Target, a YbjN domain-containing protein from Myxococcota: MRDGAAAWEIRGVLDEIIRSAAQLLDAPVQKEGDSWFIDVWVFLDPHDESVEPRRQIVQLFGGESGDLLYLSSTIGPYEEGMALADMLRGMVGALHCSLHLAKGPDGAESLRVASAIETDDLDPERLSKRVREVAVFADRFEADLFGRDVDVR

Starting binder, a 120-residue nanobody: QVQLVETGGGLVQAGGSLRLSCAASGNNFSKYHMGWFRQAPGKQRELVAAILPSGSTYYADSVKGRFTISRDNTKGSVYLQMNSLKPEDTAVYYCAATRDLVNGSTADYWGRGTQVTVSS

The two are predicted to dock like this:
């Protein structure tokens, strides 16, 4: 009897939930290592067709405790002197996400919008809504602060 | 602590149906991810179906369209409806539970299993 063969195949079950959520968003998803990346189109003004939608990438990954799925989307690099108070004021309408200052793979700090969802609450519809909330807030700040549609992982 | 007891196994002819039940006892049944695994002689134990607290379900490709997993949080029970059974479905079926869908490599709790035998 080979060891490990009876595992829950955690990546398979979680992978199917995440891919289903991406389908509800009509968004492509790619898995790299232990993370999933959903490439979400954000519509800034649905009533003004002259405003083109922008792309925002949301990273999903599991927490160390095993009962949380984390979501994160990059706003941009942190720079001394940024108007952080204005960003905090802009988070007033956020229901399920917060601002984070986090280090990327190169050790440089970036501003991110982040959220978490308990795995016992997971279903594709709930997850898709959380992904969209994270994407919308991250895109809003990226556009306001940097004036460009460039996502950094 | 969770205890799991499977019932409903038996002998059935190919093309037949069986319904397995798993009675769960212990705290917070409604928070557990539940699954059915099976192990045939000389083979590795494999996931057959899973059901999350949210009601979302997942099936192995070999059983899609034939098996249906369900749960009743009020009774603390999980079920596996097995239709169009084939001889290759012959195995011991185990009920399993875990809270760790993200980092776990195996279930936290296992039942003792129930034998399903499908004759030609």
């Amino acid at each position: 009897m080979r060891d490990g063969a009876a595992a829950w195949e955690i990546r398979g079950v979680l992978d199917e939930i995440i891919r289903s959520a991406a389908q509800l968003l009509d968004a492509p998803v790619q898995k790299e290592g232990d993370s999933w990346f959903i490439d979400v189109w954000v519509f800034l003004d649905p009533h003004d067709e002259s405003v083109e939608p922008r792309r925002q990438i949301v990273q999903l990954f599991g927490g160390e405790s095993g009962d949380l799925l984390y979501l994160s989307s990059t706003i941009g690099p942190y720079e001394e002197g940024m108007a952080l108070a204005d960003m905090l004021r802009g988070m007033v309408g956020a229901l399920h996400c917060s601002l984070h200052l986090a280090k990327g793979p190169d050790g440089a700090e970036s501003l991110r919008v982040a959220s978490a969802i308990e795995t016992d609450d997971l279903d594709p519809e709930r997850l898709s809504k959380r992904v969209r909330e994270v994407a919308v807030f991250a895109d809003r700040f990226e556009a306001d602060l940097f004036g460009r549609d460039v996502d950094v992982r | 602590q969770v205890q799991l007891v499977e019932t409903g196994g038996g002998l059935v002819q190919a093309g037949g149906s069986l319904r397995l039940s798993c009675a769960a006892s212990g705290n917070n049944f409604s928070k557990y991810h539940m699954g059915w695994f099976r192990q045939a002689p000389g083979k590795q134990r494999e996931l057959v179906a899973a059901i999350l607290p949210s009601g979302s379900t997942y099936y192995a490709d070999s059983v899609k369209g034939r098996f249906t997993i369900s749960r009743d949080n009020t009774k603390g029970s999980v079920y596996l409806q097995m239709n169009s059974l084939k001889p290759e479905d012959t195995a011991v079926y185990y009920c399993a539970a875990t809270r760790d869908l993200v980092n776990g490599s195996t279930a936290d709790y296992w039942g003792r299993g129930t034998q399903v035998t499908v004759s030609s």

The site combines a helical stretch of the target from Asp3 to Ser20, a strand and loop region from Gly62 to Leu69, and an acidic segment from Thr119 to Pro124. Numbering runs sequentially along each chain, without an antibody scheme, and CDR1 to CDR3 are the nanobody's binding loops. Every structure and every effect on binding described here comes from computation, not experiment. Each mutant of the binder is compared with the baseline, the best design up to that point.

Problem: What does H33I+S56Y+T98L, one mutation in each CDR, do to the starting binder?

Solution: The mutant is predicted to bind far more tightly and becomes the baseline. The start has no reliable docked position. Now Tyr56 hydrogen-bonds to target Glu16 and lies against target Ile17, Asp123 and Pro124, while Leu98 meets target Ile10. Ile33 makes no lasting contact. The larger side chains at 56 and 98 plausibly supply missing hydrophobic surface, though no mutation is tested alone.

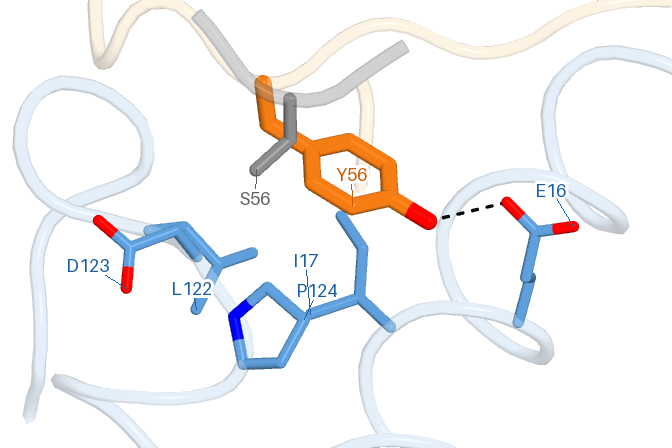
S56Y beside target Glu16, Ile17 and Pro124, with the old side chain gray, the new one orange and target residues blue. Each close-up shows one of several predicted models, with close polar atoms joined by dashes; a bond that most other predictions lack is treated as absent in the text.

Problem: How does S54R+Y56V in CDR2, with T106W in CDR3, affect binding?

Solution: It is predicted to destabilize the complex greatly, leaving no dependable pose. In the baseline, Ser54 hydrogen-bonds to the backbone of target Asp120 and Leu122, and Thr106 touches target Asp3. Arginine may be too long for serine's place despite the nearby acids, and valine lacks the ring and hydroxyl of Tyr56.

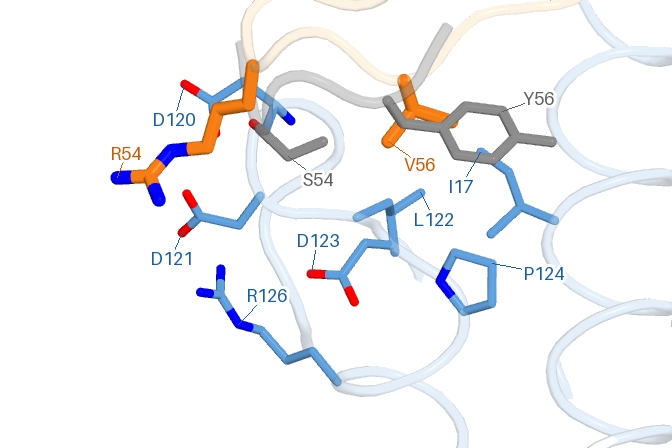
S54R and Y56V near target Ile17 and Asp120 to Pro124.

Problem: What follows from S54P+Y58F+N103Q, spanning CDR2 and CDR3?

Solution: Much weaker binding is predicted, and the docking becomes uncertain. Proline has neither the backbone NH nor the hydroxyl that Ser54 can offer the target. Tyr58, which rests on target Val13 and Glu16, loses its hydroxyl, and glutamine lengthens Asn103, which bonds to target Arg11 and Glu64. Any of these could contribute.

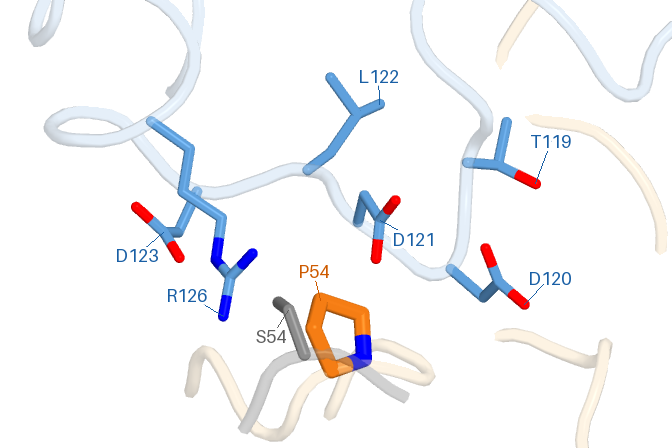
S54P beside target Asp120, Asp121 and Leu122.

Problem: What happens with K31Y in CDR1 and V102D+S105M in CDR3?

Solution: This mutant is predicted to bind far more weakly, with no convincing placement. Tyrosine cannot keep the salt bridge from Lys31 to target Asp120. Aspartate puts a charge where Val102 contacts target Leu14, Gly62 and Gly66, probably a costly burial. Ser105 only grazes the target to begin with.

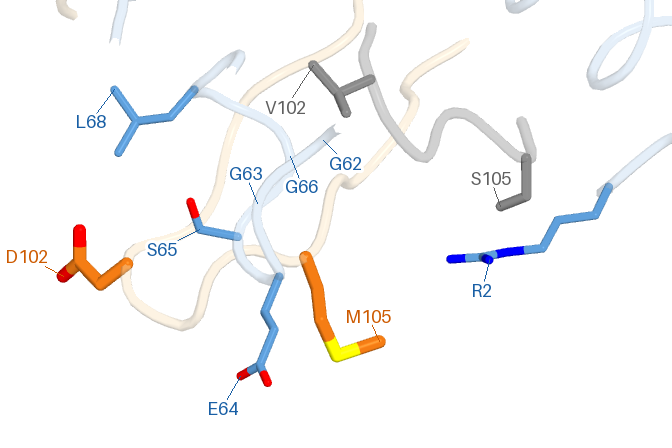
V102D and S105M, overlaid on the baseline pose, near target Arg2 and Gly62 to Gly66.

Problem: How does the binder fare with L52F in CDR2 and R99L+S105R in CDR3?

Solution: The prediction is a strongly destabilized complex without a clear pose. All three original residues make only glancing contact, Leu52 with target Val13, Ile17 and Leu122. A ring may not fit there, but such light contacts do not explain the loss.

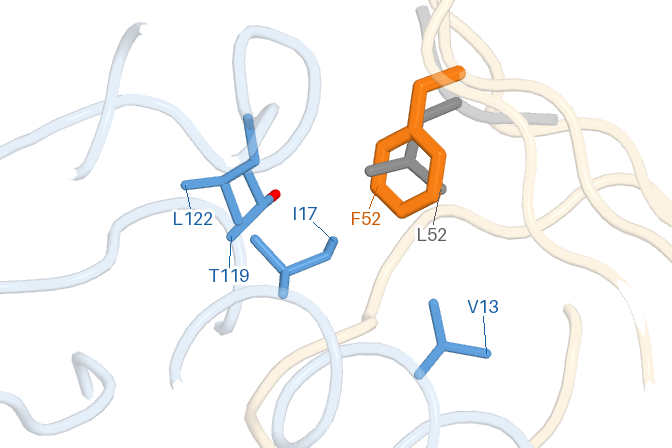
L52F among target Val13, Ile17, Thr119 and Leu122.

Problem: What is the effect of S54Y+R99N+T106D, in CDR2 and CDR3?

Solution: Predicted binding is much weaker, and no pose is trustworthy. Tyrosine may crowd the target backbone that Ser54 bonds to. Removing Arg99 and placing aspartate at 106, beside target Asp3, also makes the binder more negative against an acidic site.

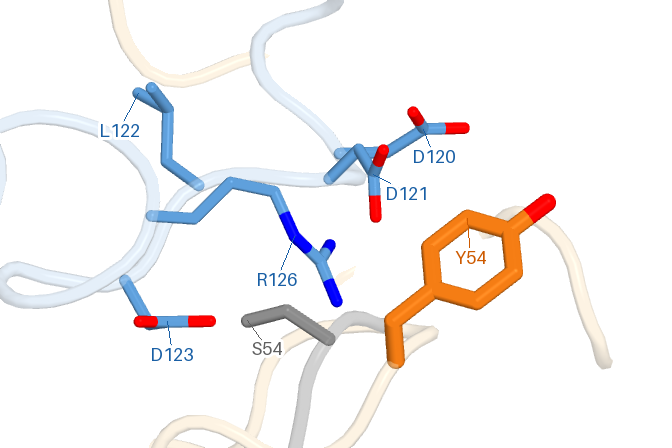
S54Y next to target Asp120 to Asp123.

Problem: Where does P53V+Y58G in CDR2, plus R99G in CDR3, lead?

Solution: The mutant is predicted to bind much more weakly and has no settled position. Pro53 lies against target Asp120, and Arg99 has little contact. Glycine at 58 strips away the ring covering target Val13 and Glu16, and the new glycines may also loosen their loops.

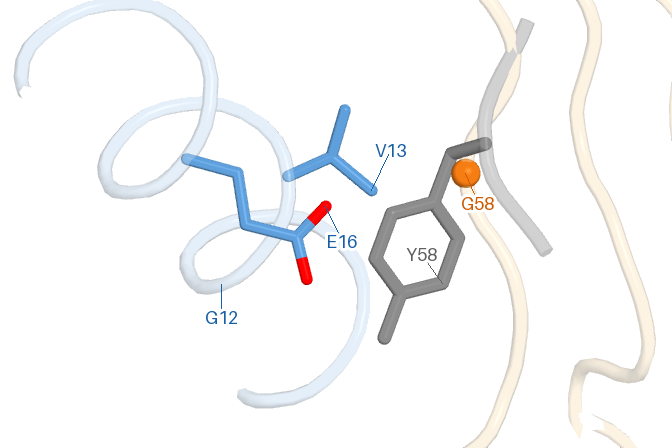
Y58G opposite target Gly12, Val13 and Glu16.

Problem: What comes of L52W in CDR2 together with D100T+V102S in CDR3?

Solution: The combination is predicted to destabilize the complex severely, and docking is again unreliable. Serine gives up the hydrophobic surface that Val102 presents to target Leu14, while tryptophan may overfill position 52. The effect of replacing Asp100, which touches target Gly66, cannot be separated from these.

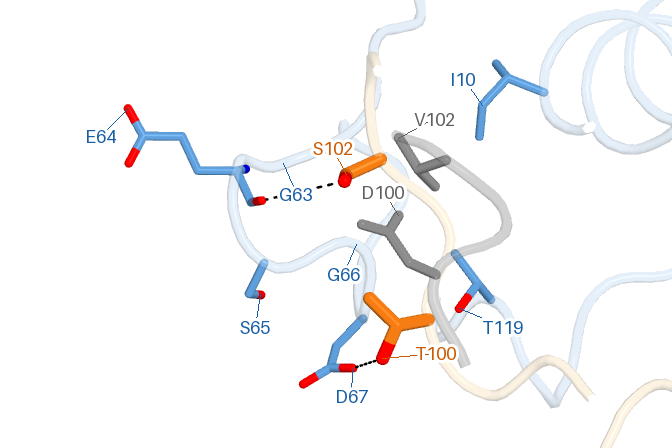
V102S and D100T near target Gly63 to Asp67 and Thr119.

Problem: How does L101Y+N103K+S105N, all in CDR3, compare with the baseline?

Solution: It is predicted to bind far more weakly, without a credible pose. Leu101 nestles against target Val13, Leu14 and Thr119, where a rigid, polar-tipped ring may fit poorly. Lysine could also disturb the bonds from Asn103 to target Arg11 and Glu64.

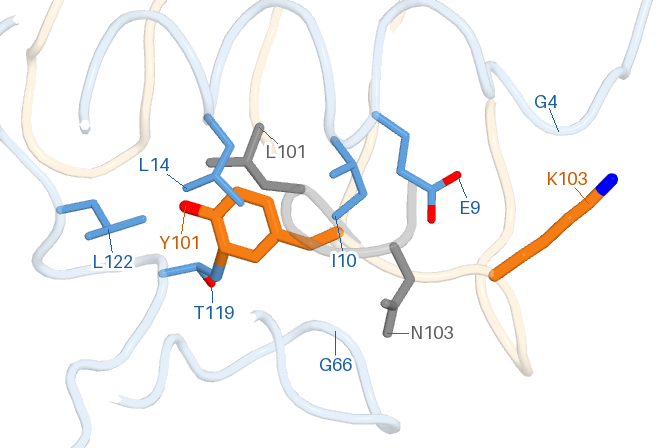
L101Y and N103K with target Ile10, Leu14, Gly66 and Thr119.

Problem: What does L52Y+S54T in CDR2, with L98A in CDR3, do?

Solution: A large loss of stability is predicted, with no well-defined docking. Alanine shortens the side chain that reaches target Ile10. Threonine keeps the hydroxyl of Ser54 but adds a methyl close to the target backbone. Like the other rings tried at 52, tyrosine may simply be too bulky.

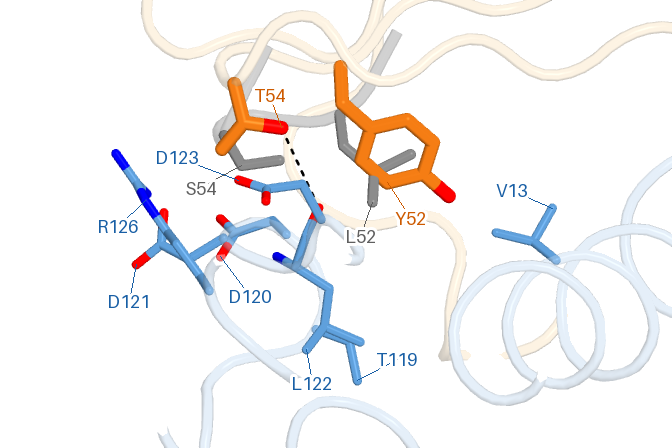
S54T and L52Y near target Val13 and Thr119 to Asp123.

Problem: What results from D100S+V102L+S105G in CDR3?

Solution: The mutant is predicted to bind more tightly and becomes the baseline. Where Asp100 merely touches target Gly66, Ser100 hydrogen-bonds to its backbone and to target Thr119, and it removes a negative charge near an acidic surface. Leu102 keeps valine's packing and adds target Thr119, though the backbone bond to Gly66 goes. Gly105 has no persistent contact.

Elsewhere, binder Ile33 reaches target Asp120 and Leu101 gains a backbone bond to target Thr119. Binder Phe37 leaves target Ala6, and Asn103 releases target Glu64. A better fit of CDR3 as a whole is the likely benefit.

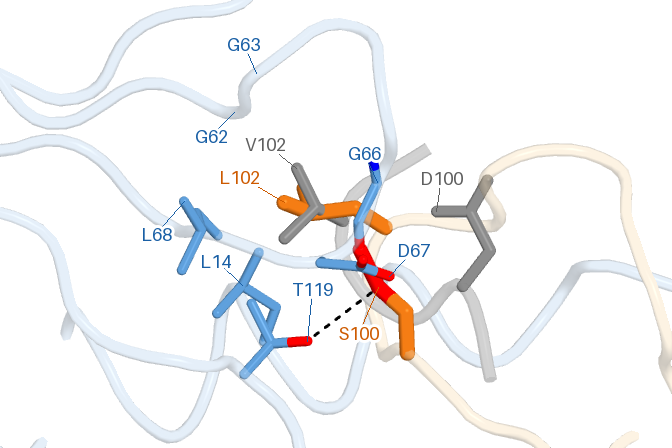
V102L and D100S beside target Leu14, Gly62, Gly66 and Thr119.

Problem: What changes with S54K in CDR2 and L98F+L101H in CDR3?

Solution: Far weaker binding is predicted, and the binder shifts position. Lys54 forms a salt bridge with target Asp121 but loses serine's bond to the backbone of target Leu122. Phe98 still meets target Ile10. His101 only skims the surface, giving up leucine's packing on target Val13, Leu14 and Thr119, and Tyr56 loses its bond to target Glu16. The salt bridge apparently cannot repay these losses.

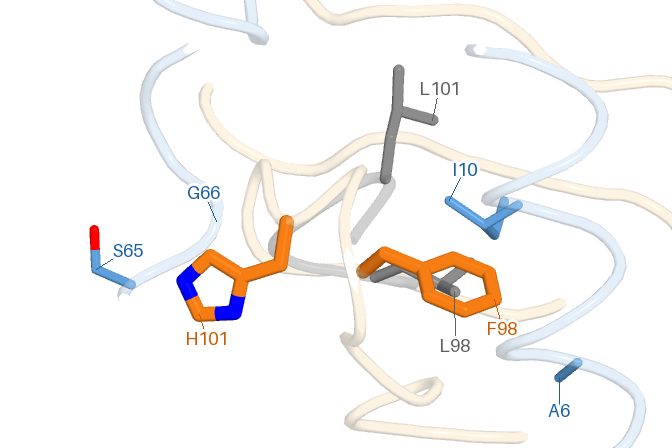
L101H and L98F near target Ala6, Ile10, Ser65 and Gly66, with the old binder overlaid on the new pose.

Problem: What about phenylalanine in CDR2 and CDR3, as in Y56F+L98F+L102F?

Solution: Predicted binding is about unchanged, so the baseline stays. Phe56 loses the hydrogen bond to target Glu16 but keeps its packing, and Phe98 stays on target Ile10. Phe102 trades target Thr119 for Asp67, Leu68 and Leu69, while Ser100 loses its bond to Thr119. Gains and losses may cancel. Since L98F is tolerated here, the preceding mutant's loss more likely stems from S54K or L101H.

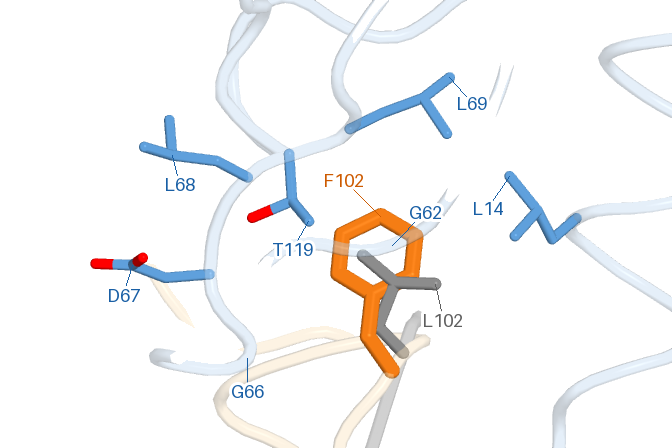
L102F among target Leu14, Gly62 and Gly66 to Leu69.

Problem: How does P53I+Y56L+T57I, all in CDR2, affect the complex?

Solution: It is predicted to destabilize the complex sharply, leaving the pose unresolved. Pro53 contacts target Asp120, and Thr57 only brushes target Glu16. Leucine removes the ring that Tyr56 lays on target Ile17 and Pro124. With phenylalanine tolerated and valine and leucine found only in weaker mutants, an aromatic side chain seems to matter at 56.

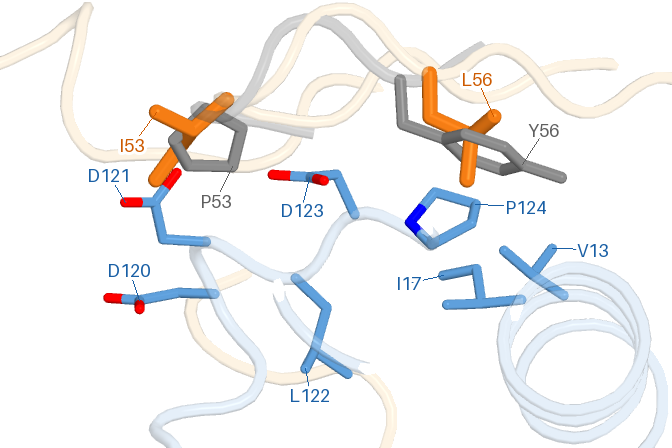
Y56L and P53I near target Ile17, Asp120 and Pro124.

Problem: What is the effect of P53V in CDR2 with T106N+A107I in CDR3?

Solution: Tighter binding is predicted, and this mutant becomes the baseline. Unlike proline, Val53 has a backbone NH, and it gains a backbone hydrogen bond with target Asp120 as well as packing on Asp121. Ile107 reaches target Ile10, which alanine does not, while position 106 stays out of contact. Binder Leu102 adds target Leu68 and Leu69, and framework Phe37 regains target Ala6, though framework Leu47 loses target Ile10 and a bond to Glu9. P53V also appears in an earlier, much weaker mutant, suggesting that Y58G or R99G does the harm there.

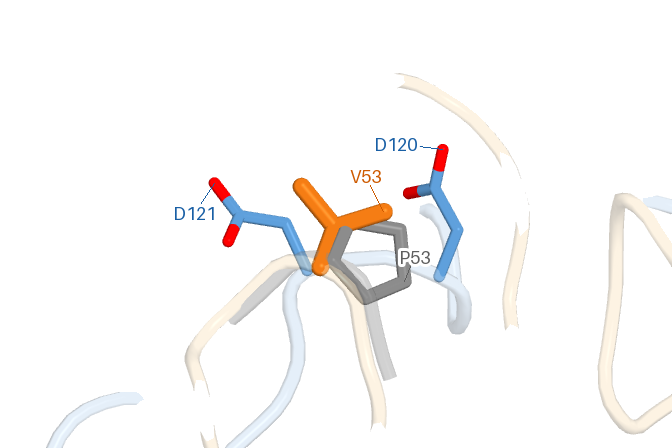
P53V against target Asp120 and Asp121.

Problem: What follows from S54A in CDR2 and R99L+I107V in CDR3?

Solution: The mutant is predicted to bind more weakly and is set aside. Ala54 loses serine's hydrogen bonds to target Asp121 and Leu122, suggesting that small size alone is not enough. Val107 no longer reaches target Ile10 and only grazes Ala6. Position 99 barely meets target Asp120 with either side chain.

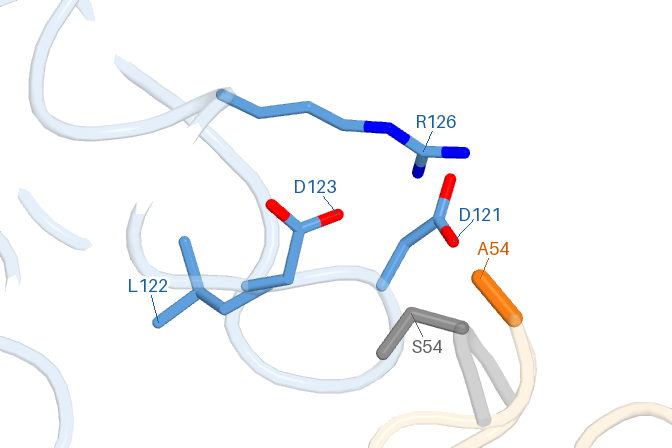
S54A beside target Asp121, Leu122 and Asp123.

The best design overall carries H33I+P53V+S56Y+T98L+D100S+V102L+S105G+T106N+A107I. It has a confidently modelled interface and is predicted to bind far more tightly than the start.

Final sequence: QVQLVETGGGLVQAGGSLRLSCAASGNNFSKYIMGWFRQAPGKQRELVAAILVSGYTYYADSVKGRFTISRDNTKGSVYLQMNSLKPEDTAVYYCAALRSLLNGGNIDYWGRGTQVTVSS

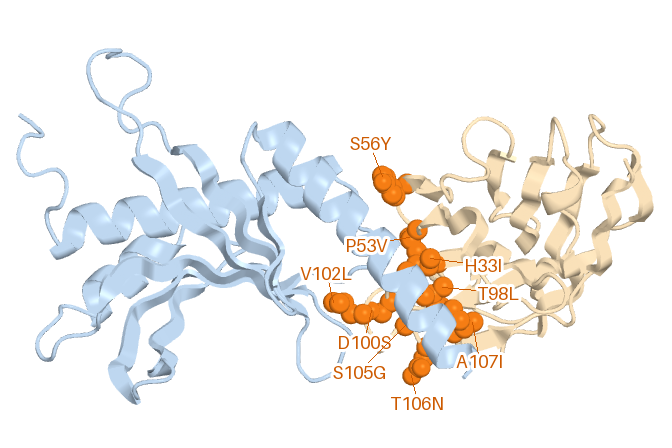
The final complex, with the target pale blue, the binder pale orange and side chains that differ from the start as orange spheres.

The predictions favor hydrophobic cover for the target's Ile10, Val13 and Leu14, supplied by binder Leu98, Leu101, Leu102 and Ile107 with help from framework Phe37. Phenylalanine appears tolerable at 98 and 102. They also favor aromatic side chains at binder positions 56 and 58, over target Val13, Glu16, Ile17 and Pro124. Along the target's loops, they favor close hydrogen bonding: Val53 and Ser54 with Asp120 to Leu122, Ser100 with Gly66 and Thr119, and the Asn103 backbone with Gly66.

Because the mutations come in groups, the cautions are inferences. The predictions disfavor rings at binder positions 52 and 101, polar residues at 102, loss of the ring at 56 or 58, and every replacement tried for Ser54, even positively charged ones facing the target's acids.